Antibody edits against the ubiquitin-like domain of ZK688.5

The target is the ubiquitin-like domain of the uncharacterized Caenorhabditis elegans protein ZK688.5: IRVTLKTLDDREATVTIGLQDTIQSLIDLGRREMNIQSGFQRVIAGGRVLNSTQTVQAAGISDGQTVHLVDRGPSG

The starting antibody Fv, with its heavy (H:) and light (L:) chains each numbered sequentially: VH: QVQLVQSGAEMKKPGASVKVSCKASGYTFTDSVMHWVRQAPGQGLEWMGWIFIEYNITNYAQKFQDWVTMTRDTSINTAYMELRLRSDDTAVYYCARGLSEENAGNFADWGQGTLVTVSS VL: DIQMTQSPSFLSASVGDRVTITCRASQGVNDRLAWYQQKPGKAPKLLIYAASSLQRGVPSRFGGSGSGTEFTLTISSLQPEDFATYYCQQNFSTPPTFGPGTKVEIK

Here is the predicted structure of the unmutated complex.
Amino acid sequence: IRVTLKTLDDREATVTIGLQDTIQSLIDLGRREMNIQSGFQRVIAGGRVLNSTQTVQAAGISDGQTVHLVDRGPSG
Amino acid sequence: QVQLVQSGAEMKKPGASVKVSCKASGYTFTDSVMHWVRQAPGQGLEWMGWIFIEYNITNYAQKFQDWVTMTRDTSINTAYMELRLRSDDTAVYYCARGLSEENAGNFADWGQGTLVTVSS
Amino acid sequence: DIQMTQSPSFLSASVGDRVTITCRASQGVNDRLAWYQQKPGKAPKLLIYAASSLQRGVPSRFGGSGSGTEFTLTISSLQPEDFATYYCQQNFSTPPTFGPGTKVEIK
């Protein structure tokens, strides 16, 4: 499926990812496509921070969805 | 104890805007997502959108895209929903707290509701 | 969008009855299904989350079951304070969507 990743500073990248790929893989693709050097990233969709070990399918992400990639806060 | 206290009822004409406030207490405001849900008289519940408080990220239902703006002021623990009104927007508008954690997207805490009446 | 339906739309019952309400999703939502109770003039109250988990403070006569596309809410012995409208809601995918409601009335 295609997912648009958006950062807080309004950078965007559309990536192709498999339903059985993990949210961590989505994070890794976003870092590469947007040349992000910061250490920790989260994916926010559906009003939640997504668990990085679950699959794209298990997270309920739909084809063409925009989700947000943000820096991890150690306390939230 | 979690509380969400909303602003009072409003009477408006089509074409006007309304801004409903939702003041939160009893939890860390920035650790949450605020959802807005409305209910027309005698009707069911309709989700309007959410605002992820920490990052000021919004997501609106397609029906309300271009009509609604959701904001917050973390200095006073308050979320806002502003809607440009049409004649069919009479409803009770609720804020509802969602937790930002995985599997915590349920609406456990609701405001008391704000009736917005649109009459021509 | 995932459409939610409920049956029945209306239910007339007596105190002490066992009540069962069904909710169906147009596509699978795993266990990401919640049930709410709403009384007139009041905000909805969360009863069940994750299809079968009882929210804190909710009486044990309420129970939920199901997964995927079909879910039930059961009230094992209906009490006077249980006459209300009940809504299911999926929170699996965006947008979250509600069922149309089931009104439980005094017989």

All structures and changes in binding described here come from computation, not experiment.

L:T94, in CDR-L3, only grazes target G46 and Q65. What does L:T94→N do to the starting design?

Result: Predicted affinity increases, and this variant becomes the reference, the best design so far. L:N94 rests against target G46, and L:S93 gains a hydrogen bond to the backbone of target G60. Asparagine, which lacks threonine's branch near the backbone, may fit more closely against the glycine.

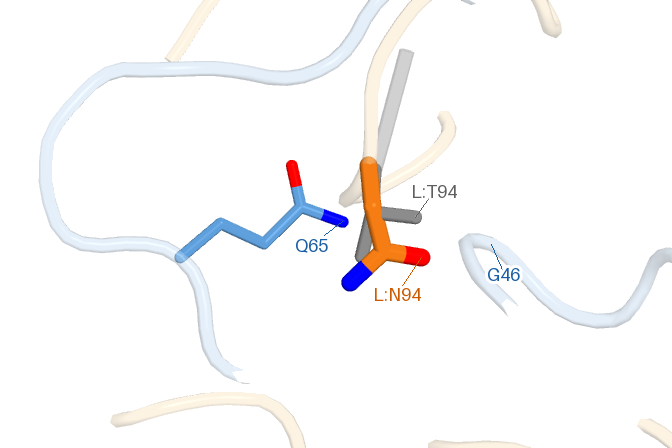
L:T94→N beside target G46 and Q65, with the old side chain gray, the new one orange and target residues blue. Each close-up shows one of several predicted models, with close polar atoms joined by dashes; the discussion ignores those that don't recur across predictions.

H:I57 lies against target L8 and H68, H:E102 forms a salt bridge with target R48 and a hydrogen bond to Q54, and L:F92 contacts target G60 while its backbone bonds to R48. How does H:I57→F/H:E102→D/L:F92→S fare?

Result: The variant is far less likely to bind, by the model. No reliable pose emerges, so the bulkier ring, the shortened acid and the lost light-chain ring all remain suspects.

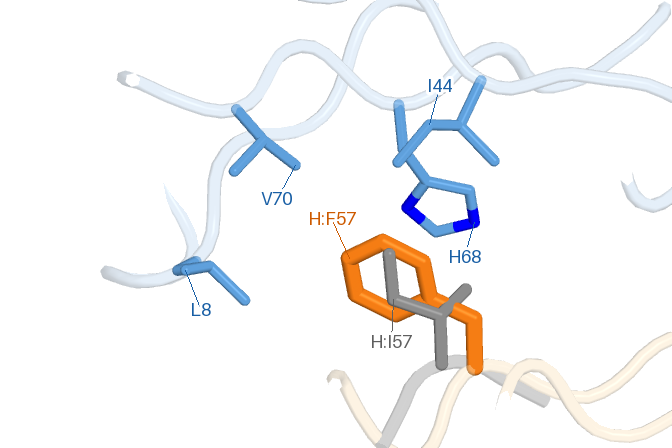
H:I57→F with target L8, I44, H68 and V70.

In CDR-H2, H:F52 covers target I44, G47, R48 and V49, while H:Y55 contacts target L8, I44 and V70 and hydrogen-bonds to R42. H:S100 pairs backbone to backbone with target V49. What follows from H:F52→W/H:Y55→F/H:S100→R?

Result: Predicted affinity decreases sharply. H:W52 keeps the same partners and L:R32 now leans on target R48, but H:F55 has no hydroxyl for target R42 and H:R100 makes no lasting contact. The lost hydrogen bonds may matter, though no edit is isolated.

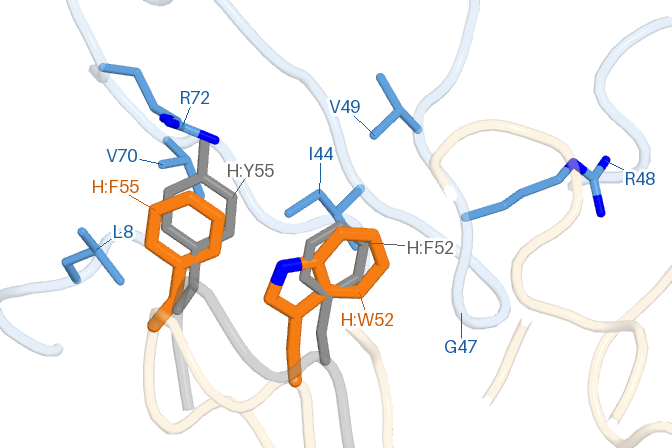
H:Y55→F and H:F52→W with target L8, I44, G47, R48, V49, V70 and R72.

H:E101 just brushes target R48, and L:N94 sits against target G46. Where does H:E101→Y/L:N94→T leave the design?

Result: It is predicted to bind much more weakly. H:Y101 reaches target R42 and V49, but L:T94 draws back from G46 and the bond from L:S93 to target G60 disappears. Undoing the earlier gain probably explains part of the loss.

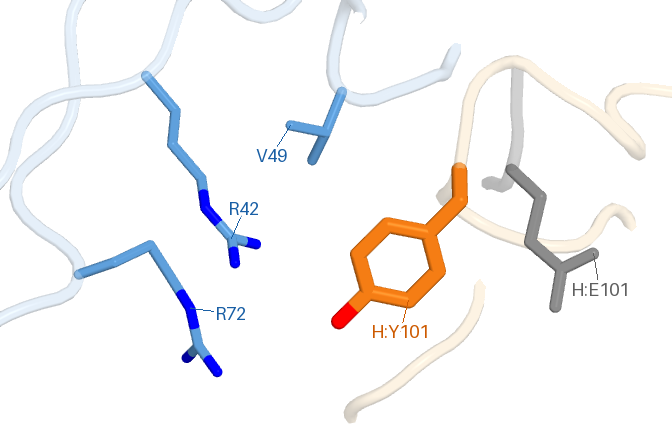
H:E101→Y with target R42, V49 and R72.

What does H:I57→H do alone, at the position that touches target L8 and H68?

Result: By the model, binding becomes far less likely, and the antibody cannot be placed with confidence. Both rings tried here appear in variants that lose the pose, suggesting that this partly hydrophobic spot suits a compact aliphatic side chain.

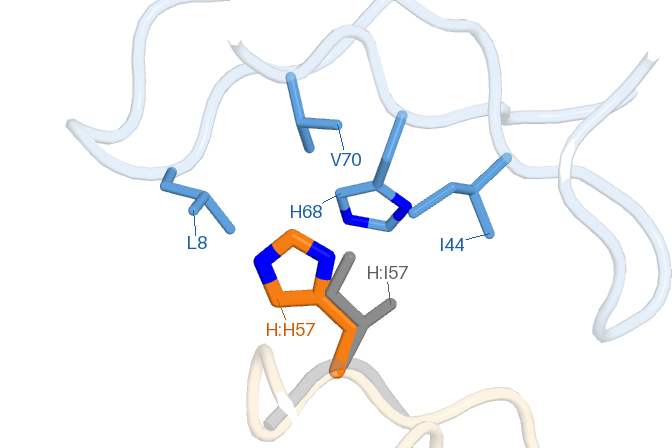
H:I57→H, laid onto the reference's pose, with target L8, I44, H68 and V70.

H:S100 bonds through its backbone to target V49, as L:N91 and L:F92 do to target R48; L:F92 also touches target G60. What about H:S100→Y/L:N91→Y/L:F92→I?

Result: Predicted affinity decreases. Those backbone bonds survive, H:Y100 lies against target V49, and H:E102 and H:A104 add backbone bonds to R48, which is no longer near the like charge of L:R32. Yet both L:I92 and L:S93 lose hold of target G60, which may outweigh the gains.

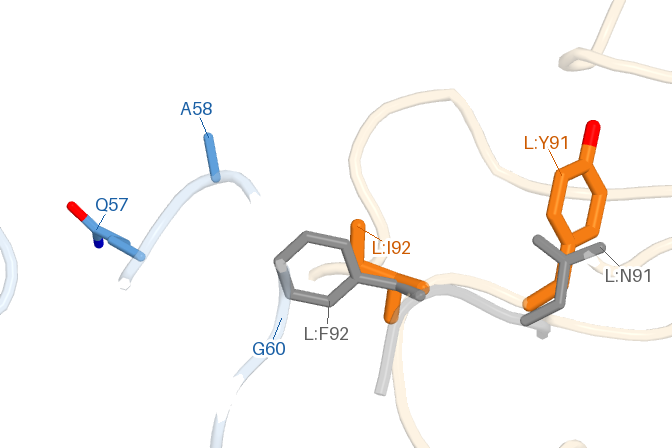
L:F92→I and L:N91→Y with target Q57, A58 and G60.

L:R32 holds a positive charge near target R48, and L:S93 hydrogen-bonds to target S62 and the G60 backbone. How does L:R32→K/L:S93→Y compare?

Result: The variant is predicted to bind more tightly and becomes the reference. L:K32, still positive, has no persistent target contact. L:Y93 lies against target G60, and L:F92 extends its contact to target A58. Eased repulsion and a ring over exposed glycine backbone are both plausible causes, but they cannot be separated.

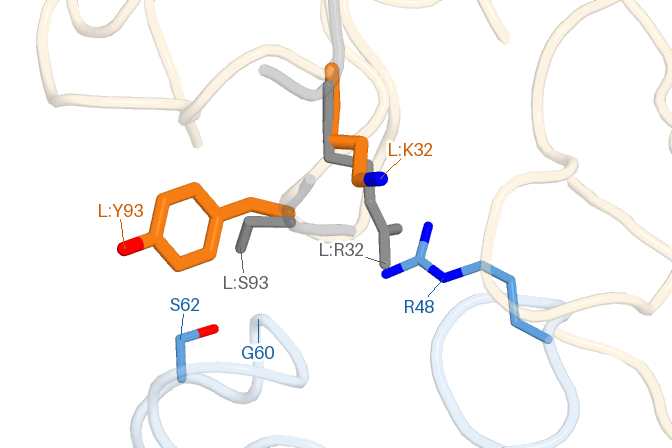
L:S93→Y and L:R32→K with target R48, G60 and S62.

H:E101 still only skims target R48, and L:P96 makes no regular contact. What happens with H:E101→H/L:P96→S?

Result: This variant is less likely to bind, by the model. H:H101 grazes target R48 and V49, and L:S96 stays clear. Elsewhere, H:Y55 gains a bond to the target D71 backbone but stops pressing against R42, and H:E54 loses its bonds to target S75. Perhaps proline's rigidity helps position the antibody; the local contacts offer no explanation.

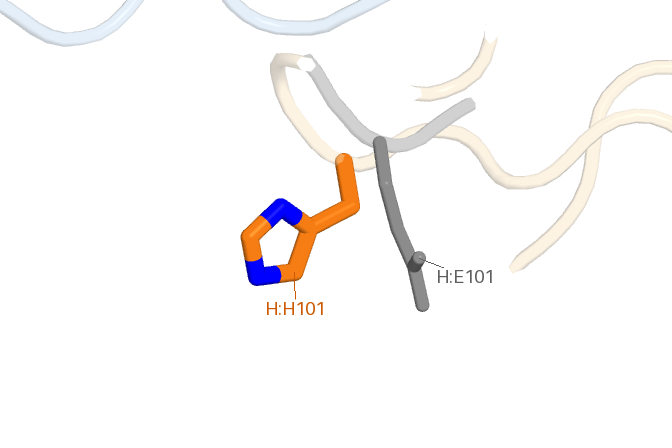
H:E101→H, with no target residue near enough to draw.

L:Y93 rests on target G60 and L:N94 on target G46, while L:P96 has no stable target partner. What is the effect of L:Y93→S/L:N94→T/L:P96→M?

Result: Predicted affinity decreases steeply, and no dependable pose remains. Two edits from earlier improvements are reversed and the proline is removed, so CDR-L3 may lose both contact and shape.

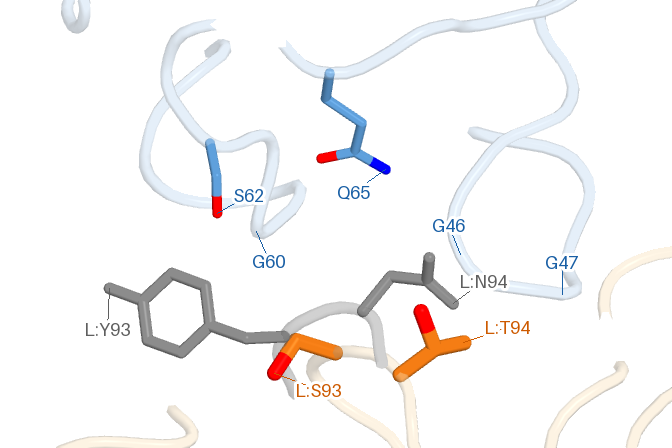
L:N94→T and L:Y93→S with target G46, G47, G60, S62 and Q65.

H:F52 covers target I44, G47 and V49. H:Y55 now nestles among target L8, R42, I44, V70 and R72, bonding to R42 and the backbone of R72 and G73. L:F92 covers target A58 and G60. How does H:F52→Y/H:Y55→Q/L:F92→Q turn out?

Result: Much weaker binding is predicted, with no trustworthy pose. Every edit makes a packing residue more polar and two remove rings, probably a poor match for these largely nonpolar contacts.

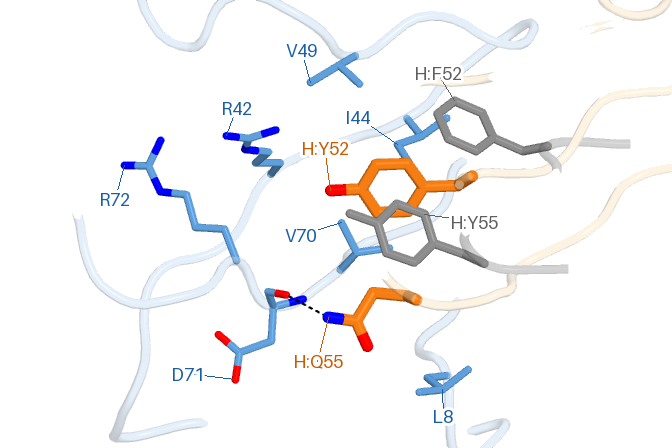
H:Y55→Q and H:F52→Y with target L8, R42, I44, V49, V70, D71 and R72.

H:F52 sits over target I44, G47 and V49, H:S100 pairs with the V49 backbone, and H:E102 now only brushes target R48, V49, N51 and Q54. What comes of H:F52→L/H:S100→G/H:E102→Y?

Result: The model finds binding far less likely and settles on no clear pose. Leucine offers less flat surface, glycine may loosen CDR-H3, and tyrosine replaces an acid near an arginine with a bulky ring. Any could contribute.

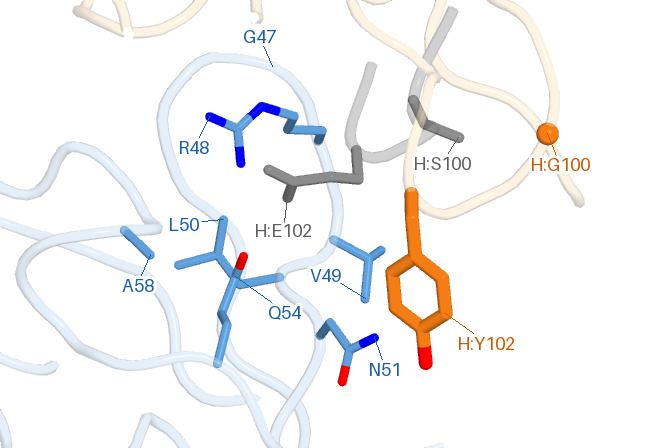
H:E102→Y and H:S100→G with target G47, R48, V49, L50, N51, Q54 and A58.

H:W50 lies across target G46 and G47. What does H:W50→Q change?

Result: There is a large decrease in predicted affinity. H:Q50 keeps only target G46, H:Y55 loses its hold on target R42, and H:E54 loses a bond to target S75. The broad indole likely covers the glycine turn and steadies the rest of CDR-H2.

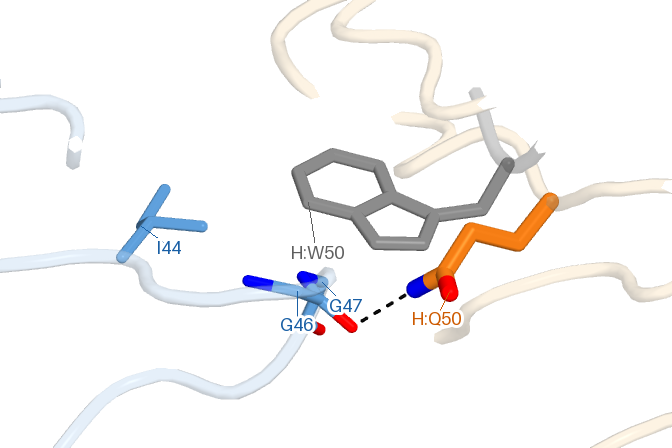
H:W50→Q with target I44, G46 and G47.

L:F92 lies against target A58 and G60, its backbone bonded to R48. What does L:F92→Q do by itself?

Result: The variant is predicted to bind more weakly. L:Q92 keeps the bond to target R48 and adds one to the A58 backbone, but gives up the packing. A hydrogen bond seems a poor trade for a ring over these small residues.

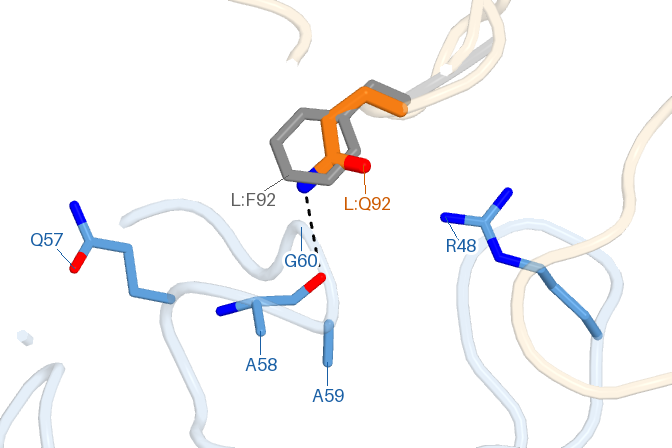
L:F92→Q with target R48, Q57, A58, A59 and G60.

H:E101 and H:A104 each graze target R48, and L:N91 bonds to it through its backbone. How does H:E101→H/H:A104→G/L:N91→H fare?

Result: Binding is more likely, by the model, and this variant becomes the reference. H:H101 and H:G104 remain peripheral, L:H91 keeps its bond, and H:E102 gains a backbone bond to target R48, perhaps through a small adjustment of CDR-H3. H:H101 also appeared in a variant with lower predicted affinity, so its own contribution is unclear.

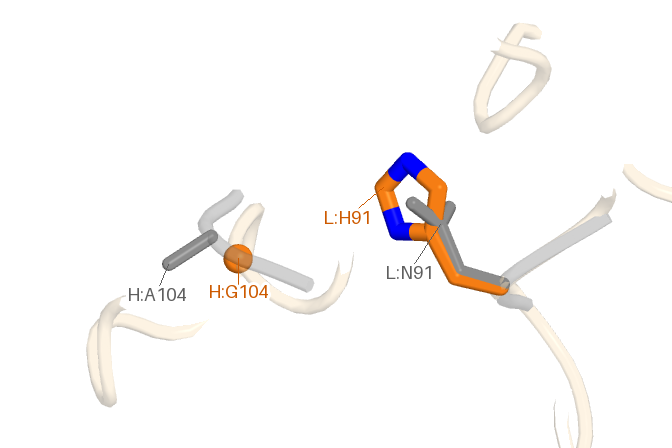
L:N91→H and H:A104→G, with no target residue close enough to show.

H:V33 touches target G47, H:H101 skims target R48 and V49, and L:Y93 rests on target G60. What follows from H:V33→I/H:H101→D/L:Y93→N?

Result: Predicted affinity decreases greatly. H:I33 and H:D101 keep the same partners, while L:N93 trades packing for a bond to the target G60 backbone. H:F52 loses target G47, possibly crowded by the larger isoleucine, and H:E102 loses its bond to target R48. No single edit can be blamed.

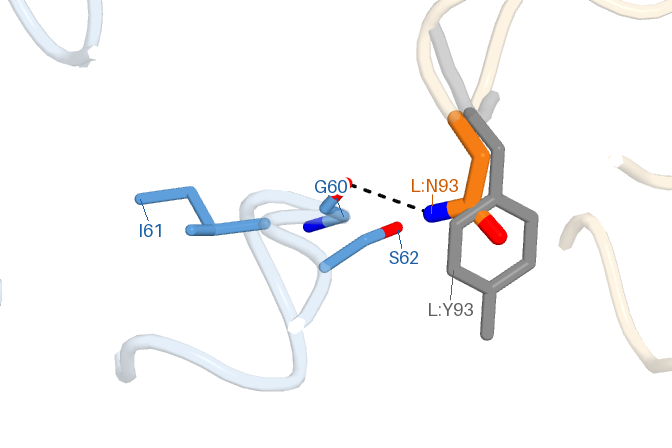
L:Y93→N with target G60, I61 and S62.

In the current reference, H:W50 still spans target G46 and G47. What does H:W50→Q do in this setting?

Result: Again, the variant is predicted to bind far more weakly. The pose shifts: H:Q50 bonds to the target G47 backbone, H:N59 meets G46 and G47, and H:I57 reaches target I44. Meanwhile H:V33 loses target G47 and H:E54 loses S75. The new contacts apparently cannot replace the indole.

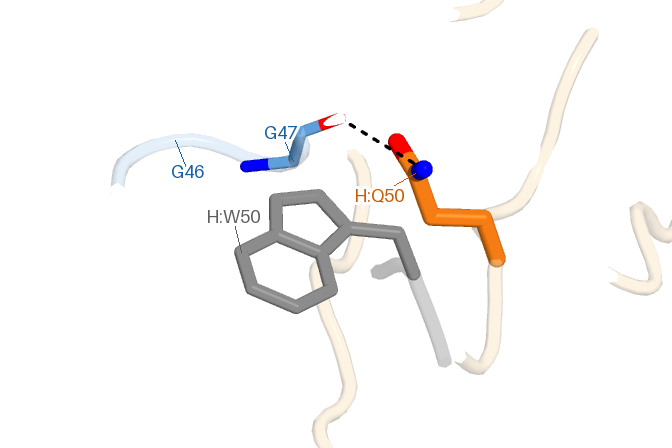
H:W50→Q with target G46 and G47.

The best design overall carries H:E101→H/H:A104→G/L:R32→K/L:N91→H/L:S93→Y/L:T94→N. It has a confidently modelled interface and is predicted to bind much more tightly than the starting design.

Its sequence: VH: QVQLVQSGAEMKKPGASVKVSCKASGYTFTDSVMHWVRQAPGQGLEWMGWIFIEYNITNYAQKFQDWVTMTRDTSINTAYMELRLRSDDTAVYYCARGLSHENGGNFADWGQGTLVTVSS VL: DIQMTQSPSFLSASVGDRVTITCRASQGVNDKLAWYQQKPGKAPKLLIYAASSLQRGVPSRFGGSGSGTEFTLTISSLQPEDFATYYCQQHFYNPPTFGPGTKVEIK

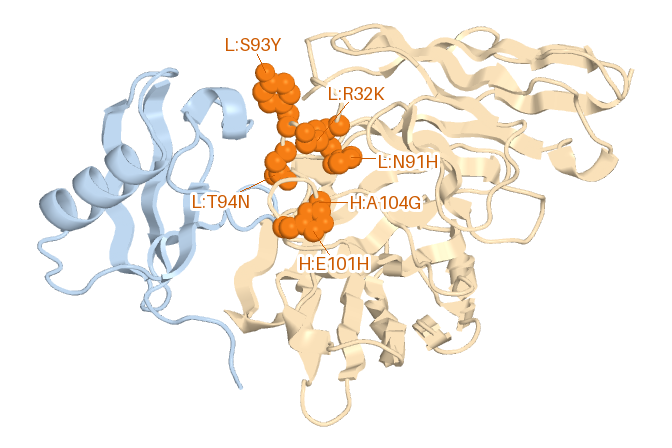
The whole final complex, with the target pale blue, the binder pale orange and side chains that differ from the start as orange spheres.

What, then, does this target want? The predictions favor broad rings over its exposed glycines: H:W50 on target G46 and G47, L:F92 on target A58 and G60, and, less certainly, L:Y93 on G60. Asparagine at L:94 suits the edge of target G46. The hydrophobic patch of target L8, I44, V49 and V70 takes aliphatic H:I57 and aromatic H:F52 and H:Y55, with the tyrosine also bonding to target R42, although the two aromatics were only changed alongside other edits. Backbone bonds from H:S100 to target V49, and from H:E102, L:H91 and L:F92 to target R48, complete the core, while H:E54 holds target S75 at the rim.

The predictions argue against glutamine in place of H:W50 or L:F92, against a ring at H:57 and, more tentatively, against replacing L:P96. An extra hydrogen bond is not expected to make up for lost packing on this surface.